# Side-chain swaps in a nanobody against an InsH transposase domain protein

The target was a transposase InsH N-terminal domain-containing protein from Eubacteriales, possibly represented by just one domain.

Target sequence: MSFVPNDVNNEQLSLFDSFTGLTEREQRVLSKSWAKPFAEIIFPAIDETPFAALYSIKSSRPNTPVNVLVGASVLQQLTNQSDDEINESLLFDIRYQYALHTTSFQEQPLSDRSLGRFRARCNAYYDETGVDLLHDAVMSLL

Starting nanobody (VHH) sequence: DVQLQASGGGSVQAGGSLRLSCVASQNKSLYAIAGWYRQVPGSQRERVALIFSDNTYYAGSVEGRFTISRDNAKNSIYLQMNNLKPEDSAVYYCRALFSGLYWGQGTQVTVSS

Structure prediction before any mutation:
């Protein structure tokens, strides 16, 4: 599966977890923000299964987890951010990291070109099949 | 169970205004993500407005005429609809994220020319 491993249920917390490095006040503010219900409800509801078709044609697994790519696309839709802006948000805004379950990563998984390549794959699939995987996934969650 | 109550619909002449309300009866907080949708029988549901944190979105057909807002103290979201047109006639639904992702009951808006 292309699901990103999540250490949240592990008794031993990572030393690189950006959430546990927050002060008590910061954790409370984050927990009252949009990031908490996104992390608990929207992100887990992402269905990665239809996206397997993008990779079964010829190639290796994606380097970036599909649920993170879809989740970032949802946030991008909600915020009207460019690819560069959403990438910066994921790098510097712990609410985005928390929402996408990436607080335990030493390096955030989205590169400069990850979203663009993902959309290009989805567009090629749409051209062949008429099915808009990303649009359908994002709209089903919103 | 959480209840979402959409209200404020009714009949109005073209050019008129209505204000829709959506109230969560058992949870005092509407989360950062909420929206209004509308549906004409036989058509797909159209997303009309979203509010996400401090950001708002509008469908192109309503931009400049409709305004979504939130009142956290009243656990409510609102849709102010100005300069209404007959094409705005539909059943309007709210949707909100709080302890789950929920739909409100619909409220009918009818705009006569």
């Amino acid at each position: 599966m292309s699901f990103v491993p999540n250490d949240v249920n592990n008794e031993q917390l990572s030393l690189f977890d950006s959430f546990t490095g927050l002060t008590e006040r910061e954790q409370r503010v984050l927990s009252k923000s949009w990031a908490k219900p996104f992390a608990e409800i929207i992100f887990p509801a992402i269905d990665e299964t239809p996206f397997a078709a993008l990779y079964s044609i010829k190639s290796s697994r994606p380097n970036t987890p599909v649920n993170v790519l879809v989740g970032a696309s949802v946030l991008q839709q909600l915020t009207n951010q460019s690819d560069d802006e959403i990438n910066e948000s994921l790098l510097f805004d712990i609410r985005y990291q928390y929402a996408l379950h990436t607080t335990s990563f030493q390096e955030q998984p989205l590169s400069d070109r990850s979203l663009g390549r993902f959309r290009a794959r989805c567009n090629a699939y749409y051209d062949e099949t008429g099915v808009d995987l990303l649009h359908d996934a994002v709209m089903s969650l919103l | 169970d959480v209840q979402l109550q959409a209200s404020g619909g009714g009949s109005v002449q073209a050019g008129g205004s209505l204000r829709l309300s959506c109230v969560a009866s058992q949870n005092k907080s509407l989360y950062a993500i909420a929206g209004w949708y509308r549906q004409v029988p036989g058509s797909q549901r159209e997303r009309v407005a979203l509010i996400f944190s401090d950001n708002t979105y509008y469908a192109g057909s309503v931009e400049g005429r409709f305004t979504i807002s939130r009142d956290n103290a009243k656990n409510s979201i609102y849709l102010q609809m100005n300069n209404l047109k007959p094409e705005d006639s539909a059943v309007y639904y709210c949707r909100a994220l709080f302890s789950g992702l929920y739909w409100g009951q619909g409220t009918q808006v009818t705009v006569s020319s």

The target site was mostly helical and combined a stretch from K32 to I42, a patch from Q77 to N80, and the chain's end from H135 to L142. Numbering is sequential along each chain and follows no antibody scheme. All structures and binding effects, however plausible, were computed rather than measured. The starting nanobody, the first running best, could not be placed reliably on the target.

## N55S+G100R

The swaps N55S in CDR2 and G100R in CDR3 lowered predicted affinity. One shortened a polar side chain, and the other replaced a flexible glycine with a long, charged residue. Neither design had a dependable pose, so contacts could not explain the loss.

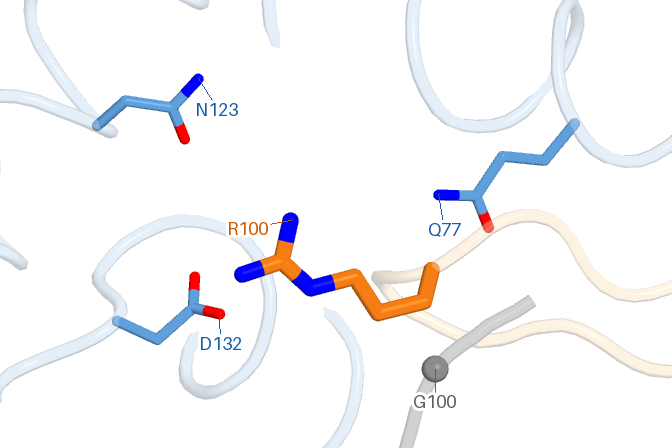
G100R near target Q77, N123 and D132, with the old binder laid onto the new pose (old side chain gray, new orange, target residues blue). Here and below, any dashes link polar atoms that lie close in one sampled model; the description keeps to bonds found in a majority of the models.

## S53G+Y57F

The CDR2 variant S53G+Y57F was predicted to bind worse than the start. Both swaps removed a hydroxyl, and glycine also allowed more backbone freedom. The binding mode remained uncertain, as did the cause.

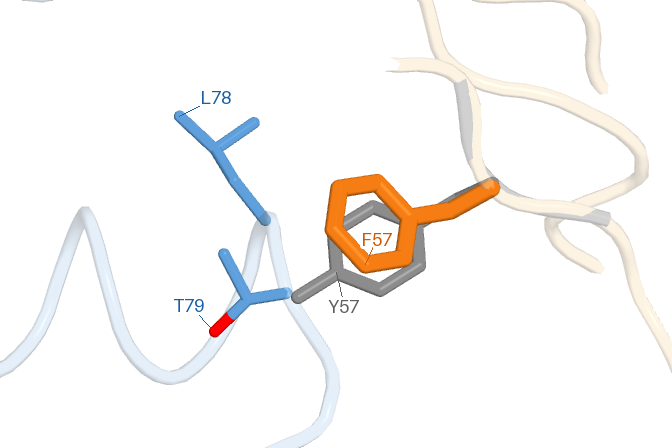
Y57F near target L78 and T79, with the old binder overlaid on the new pose.

## A32G+N55S

Predicted binding was reduced with A32G+N55S, which trimmed side chains in CDR1 and CDR2. No trustworthy interface emerged to interpret, and the start remained the running best.

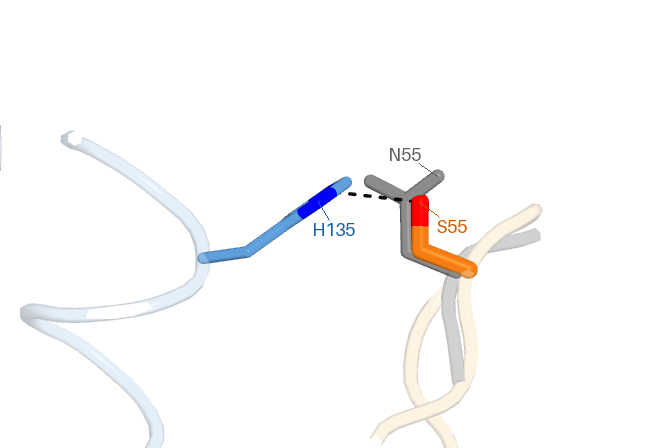
N55S beside target H135, with the old binder overlaid on the new pose.

## Y57M+S99L

Y57M+S99L had lower predicted affinity than the start. It put a flexible methionine in CDR2 and a leucine in CDR3, but these nonpolar groups did not settle the nanobody on the target.

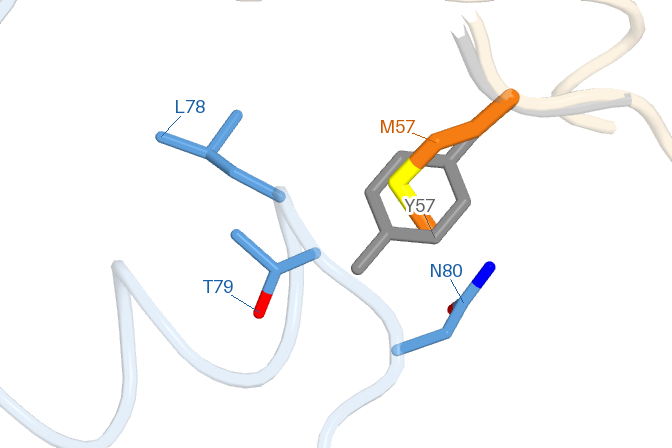
Y57M near target L78, T79 and N80, with the old binder superposed on the new pose.

## G100I+L101I

Placing adjacent isoleucines in CDR3, G100I+L101I, reduced predicted binding. Side chains that branch next to the backbone restrict a loop's shape, although without a reliable pose this was only a possible cause.

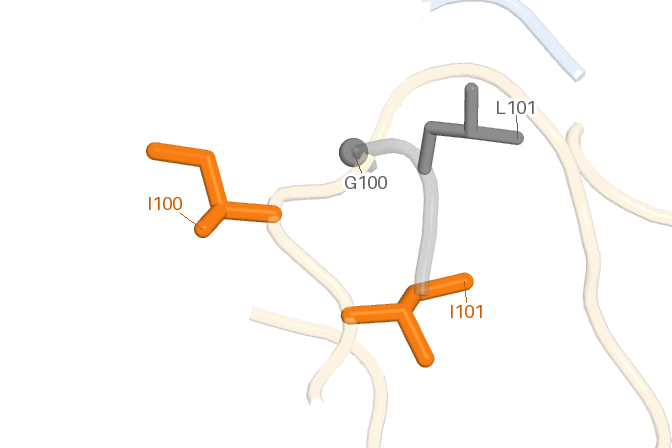
G100I+L101I, with the old binder laid onto the new pose and no target residue near enough to draw.

## S53G+Y57L

With S53G+Y57L, the nanobody was predicted to bind worse. CDR2 lost a small polar side chain and traded an aromatic ring for an aliphatic group. Its placement stayed unresolved, and the start was retained.

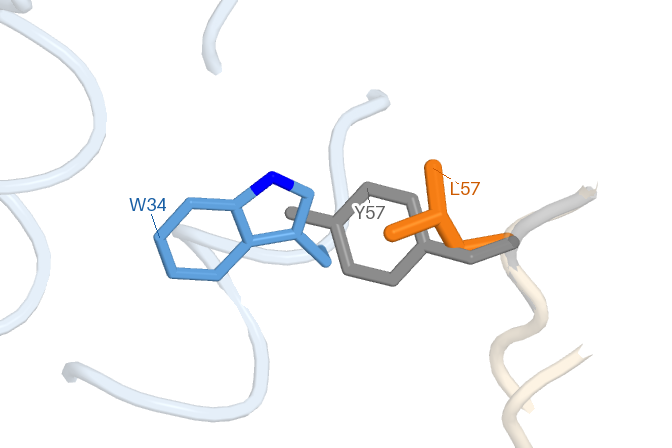
Y57L beside target W34, with the old binder superposed on the new pose.

## F52M+Y57F

F52M+Y57F improved predicted binding and became the running best. The nanobody now adopted a well-defined pose, with M52 of CDR2 against target W34, P37 and F38, and F57 against target L78. Methionine may have fitted among these rings more easily than a rigid phenylalanine, while a ring without a hydroxyl suited the leucine. Y57F had lost ground when paired with S53G, so it did not guarantee a gain, and neither swap was tested alone.

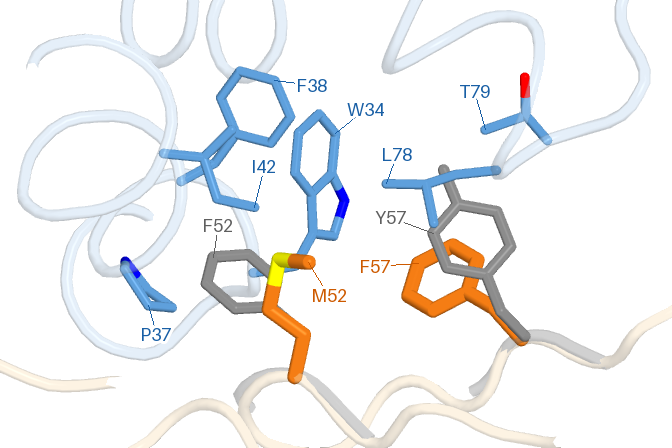
F52M+Y57F among target W34, P37, F38, I42, L78 and T79, with the old binder laid onto the new pose.

## A32G+L97R

Predicted affinity was higher with A32G+L97R, and both swaps were carried forward. In CDR3, L97 had only grazed target I41 and L141, whereas R97 lay against I41 and hydrogen-bonded to the L141 backbone. Arginine can do both because its long nonpolar stem ends in hydrogen-bond donors. In CDR1, G32 kept little of the alanine's contact with target P37.

Elsewhere, binder R95 gained a hydrogen bond to the target M139 backbone and contact with L142. Framework Q44 reached target H135, while framework Y37 stopped packing against target L142. The new backbone bonds offered a plausible explanation, though the swaps' contributions were not separated.

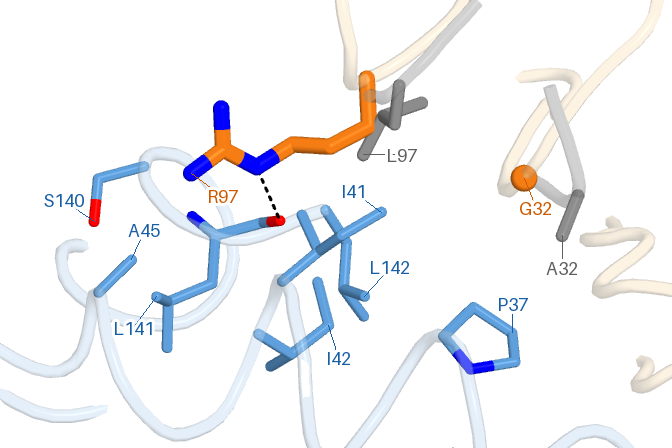
A32G+L97R with target P37, I41, I42, A45 and S140 to L142.

## R97L+F98Y

The CDR3 variant R97L+F98Y was predicted to bind worse than the running best. L97 rested on target L142, and Y98 took over contact with target I41, where F98 had made no lasting contact. Binder Y37 and R47 also met L142. However, the bonds from binder R97 and R95 to the target backbone disappeared, as did the one between the binder Y58 backbone and target N80. Added nonpolar contact apparently did not compensate.

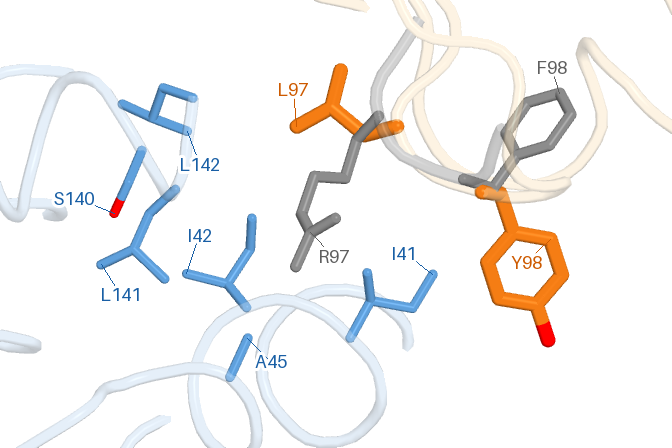
R97L+F98Y with target I41, I42, A45 and S140 to L142.

## M52K+Y58V

M52K+Y58V in CDR2 sharply reduced predicted binding, and the pose became uncertain. Lysine resembles methionine in length, but burying its charge against target W34, P37 and F38 would probably be costly. Binder Y58 had bonded to target N80 through its backbone, so any effect of valine there may have been indirect.

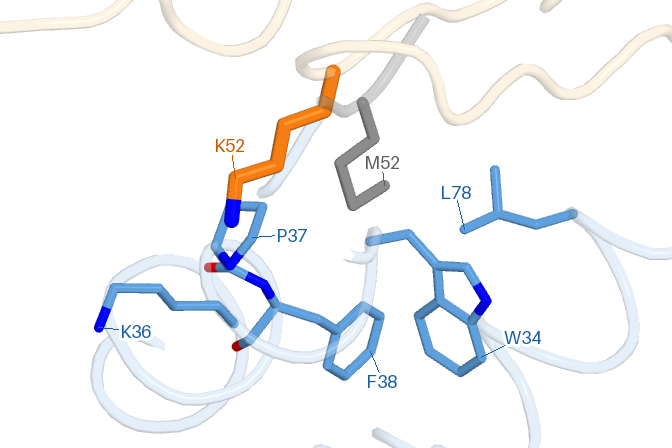
M52K near target W34, K36, P37, F38 and L78, with the variant laid onto the earlier pose.

## L50M+R97Q

Predicted affinity was lower for L50M+R97Q, leaving the running best in place. Q97 still touched target I41 but lacked arginine's bond to the L141 backbone, and binder R95 lost its bond to target M139. In CDR2, M50 contacted target L142 where leucine had met L78, and M52 traded target P37 for L78. Glutamine may have been too short to serve both of arginine's roles.

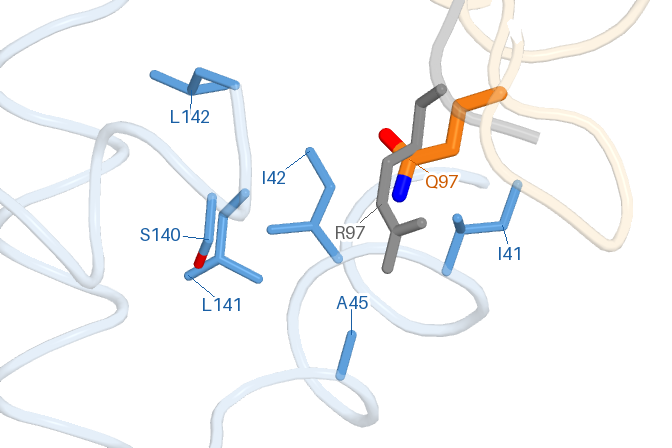
R97Q with target I41, I42, A45 and S140 to L142.

## S53G+F98D

S53G+F98D was predicted to bind better and became the running best. Binder S53 had hydrogen-bonded to the target S33 backbone, while G53 only brushed target K32, S33 and P37. Its neighbour D54, however, gained packing and a backbone-to-backbone bond with target K32, suggesting that glycine let CDR2 settle differently. S53G had appeared in two unsuccessful variants of the start, so any benefit depended on context. Neither F98 nor D98 held a steady target contact, leaving that swap's role unexplained.

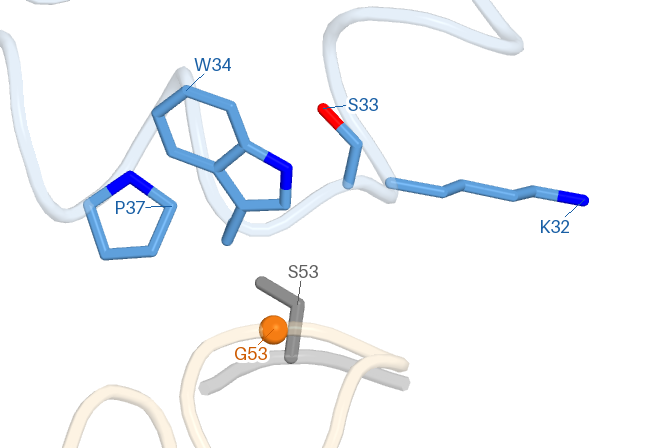
S53G with target K32, S33, W34 and P37.

## R95S+R97Y

Replacing both CDR3 arginines, R95S+R97Y, gave much lower predicted affinity. The short S95 kept neither the bond to the target M139 backbone nor the contact with L142. Y97 still lay against target I41 and bonded to the L142 backbone, which made position 95 the likelier source of the loss. Packing also lapsed between binder Y37, M52 and D54 and target M139, P37 and K32, respectively.

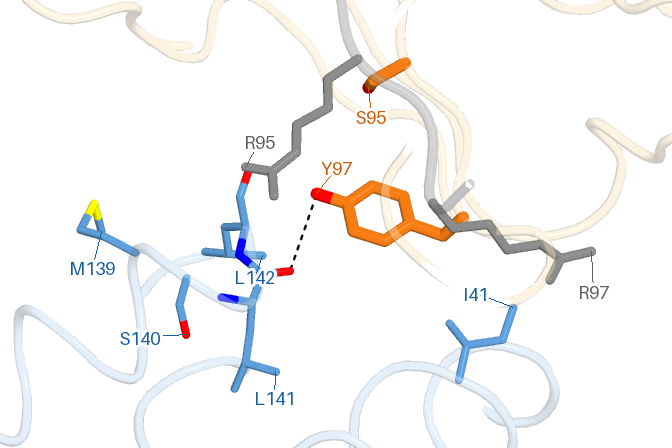
R95S+R97Y with target I41 and M139 to L142.

## M52I+F57V

The variant M52I+F57V was predicted to bind far worse and could no longer be placed with confidence. In the running best, M52 covered target W34, P37 and F38, and F57 spanned target W34, L78 and T79. The shorter, branched replacements probably could not reach across this largely nonpolar surface.

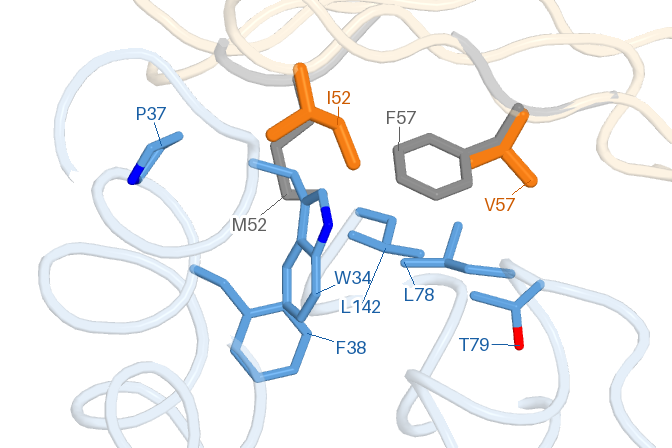
M52I+F57V near target W34, P37, F38, L78, T79 and L142, with the variant laid onto the earlier pose.

## I33F+R95E

Predicted binding was greatly reduced by I33F+R95E. In CDR1, I33 had fitted against target P37, I41 and I42, but the bulkier F33 met only I42. E95 lost hold of target M139 and L142, consistent with a carboxylate's inability to donate a hydrogen bond to a backbone carbonyl. Binder R47 gained a bond to the target L142 backbone, but binder F57 lost target T79 and Y58 lost its bond to target N80.

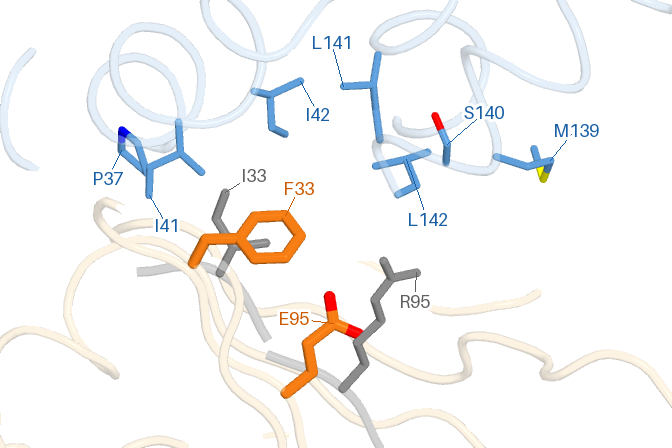
I33F+R95E with target P37, I41, I42 and M139 to L142.

## D54E+F57Y

The chemically conservative CDR2 pair D54E+F57Y left predicted affinity far lower. E54, longer by one methylene, made only glancing contact with target K32 and lost the backbone bond. Y57 kept target L78 but not W34 or T79, and the neighbouring Y58 no longer bonded to target N80. The restored hydroxyl may have displaced the ring, although either swap could have shifted the loop.

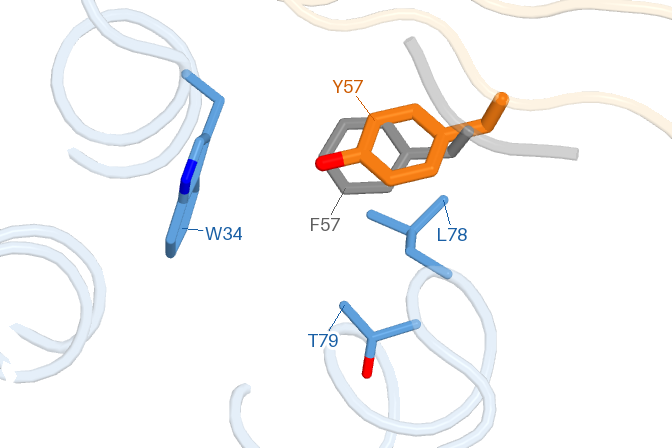
F57Y with target W34, L78 and T79.

## N55Y+R97L

With N55Y+R97L, the nanobody was predicted to bind much worse. In CDR2, Y55 still leaned on target W34 but lacked asparagine's bond to its backbone, and binder D54 let go of target K32. In CDR3, L97 contacted target L142 instead of I41, which binder D98 now touched. Lost backbone bonds and a carboxylate beside a nonpolar residue were both plausible costs.

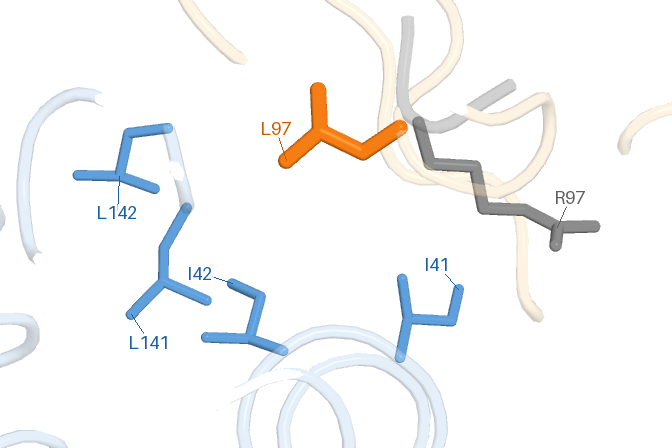
R97L with target I41, I42, L141 and L142.

## M52V+R95L

M52V+R95L caused a large drop in predicted affinity and was not kept. V52 retained target W34 and P37 but fell short of F38. L95, whose side chain cannot hydrogen-bond, made no persistent target contact. New contacts from binder R47 to the target Q77 backbone and from binder R97 to target I42 evidently did not make up the difference.

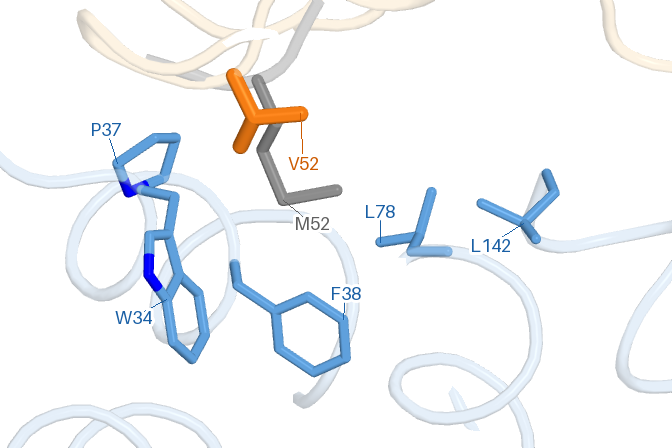
M52V with target W34, P37, F38, L78 and L142.

## A32G+F52M+S53G+Y57F+L97R+F98D

The overall best design combined F52M+Y57F, A32G+L97R and S53G+F98D. It was predicted to bind far better than the start, with a confidently modelled interface.

Final sequence: DVQLQASGGGSVQAGGSLRLSCVASQNKSLYGIAGWYRQVPGSQRERVALIMGDNTFYAGSVEGRFTISRDNAKNSIYLQMNNLKPEDSAVYYCRARDSGLYWGQGTQVTVSS

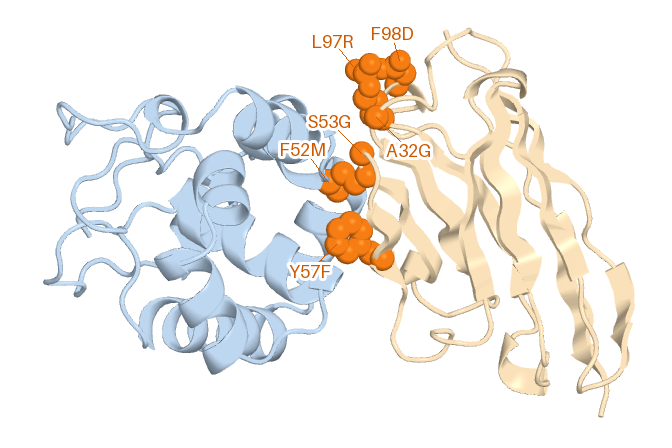
The whole final complex, with the target pale blue, the binder pale orange and side chains that differ from the start as orange spheres.

The predictions favored a nonpolar centre: a flexible methionine at binder position 52 against target W34, P37 and F38, phenylalanine at 57 across target W34, L78 and T79, and isoleucine at 33 against target P37, I41 and I42.

Around this centre, they favored hydrogen bonds involving backbone atoms. In CDR2, the short polar D54 and N55, following glycine at 53, engaged the backbone of target K32 and W34, while the Y58 backbone bonded to target N80. In CDR3, arginine was preferred at both 95 and 97, the first reaching target M139 and L142 and the second lying against target I41. The framework also took part, with Y37 and W103 on target M139, Q44 on target H135, and R47 on target L78 and L142.

The predictions argued most consistently against replacing binder R95 or putting lysine, isoleucine or valine at 52, since every such variant had much lower predicted affinity. They also disfavored giving up R97, exchanging F57 for tyrosine or valine, and enlarging binder residues 33, 54 or 55. Because all swaps came in pairs, these single-position preferences remained inferences.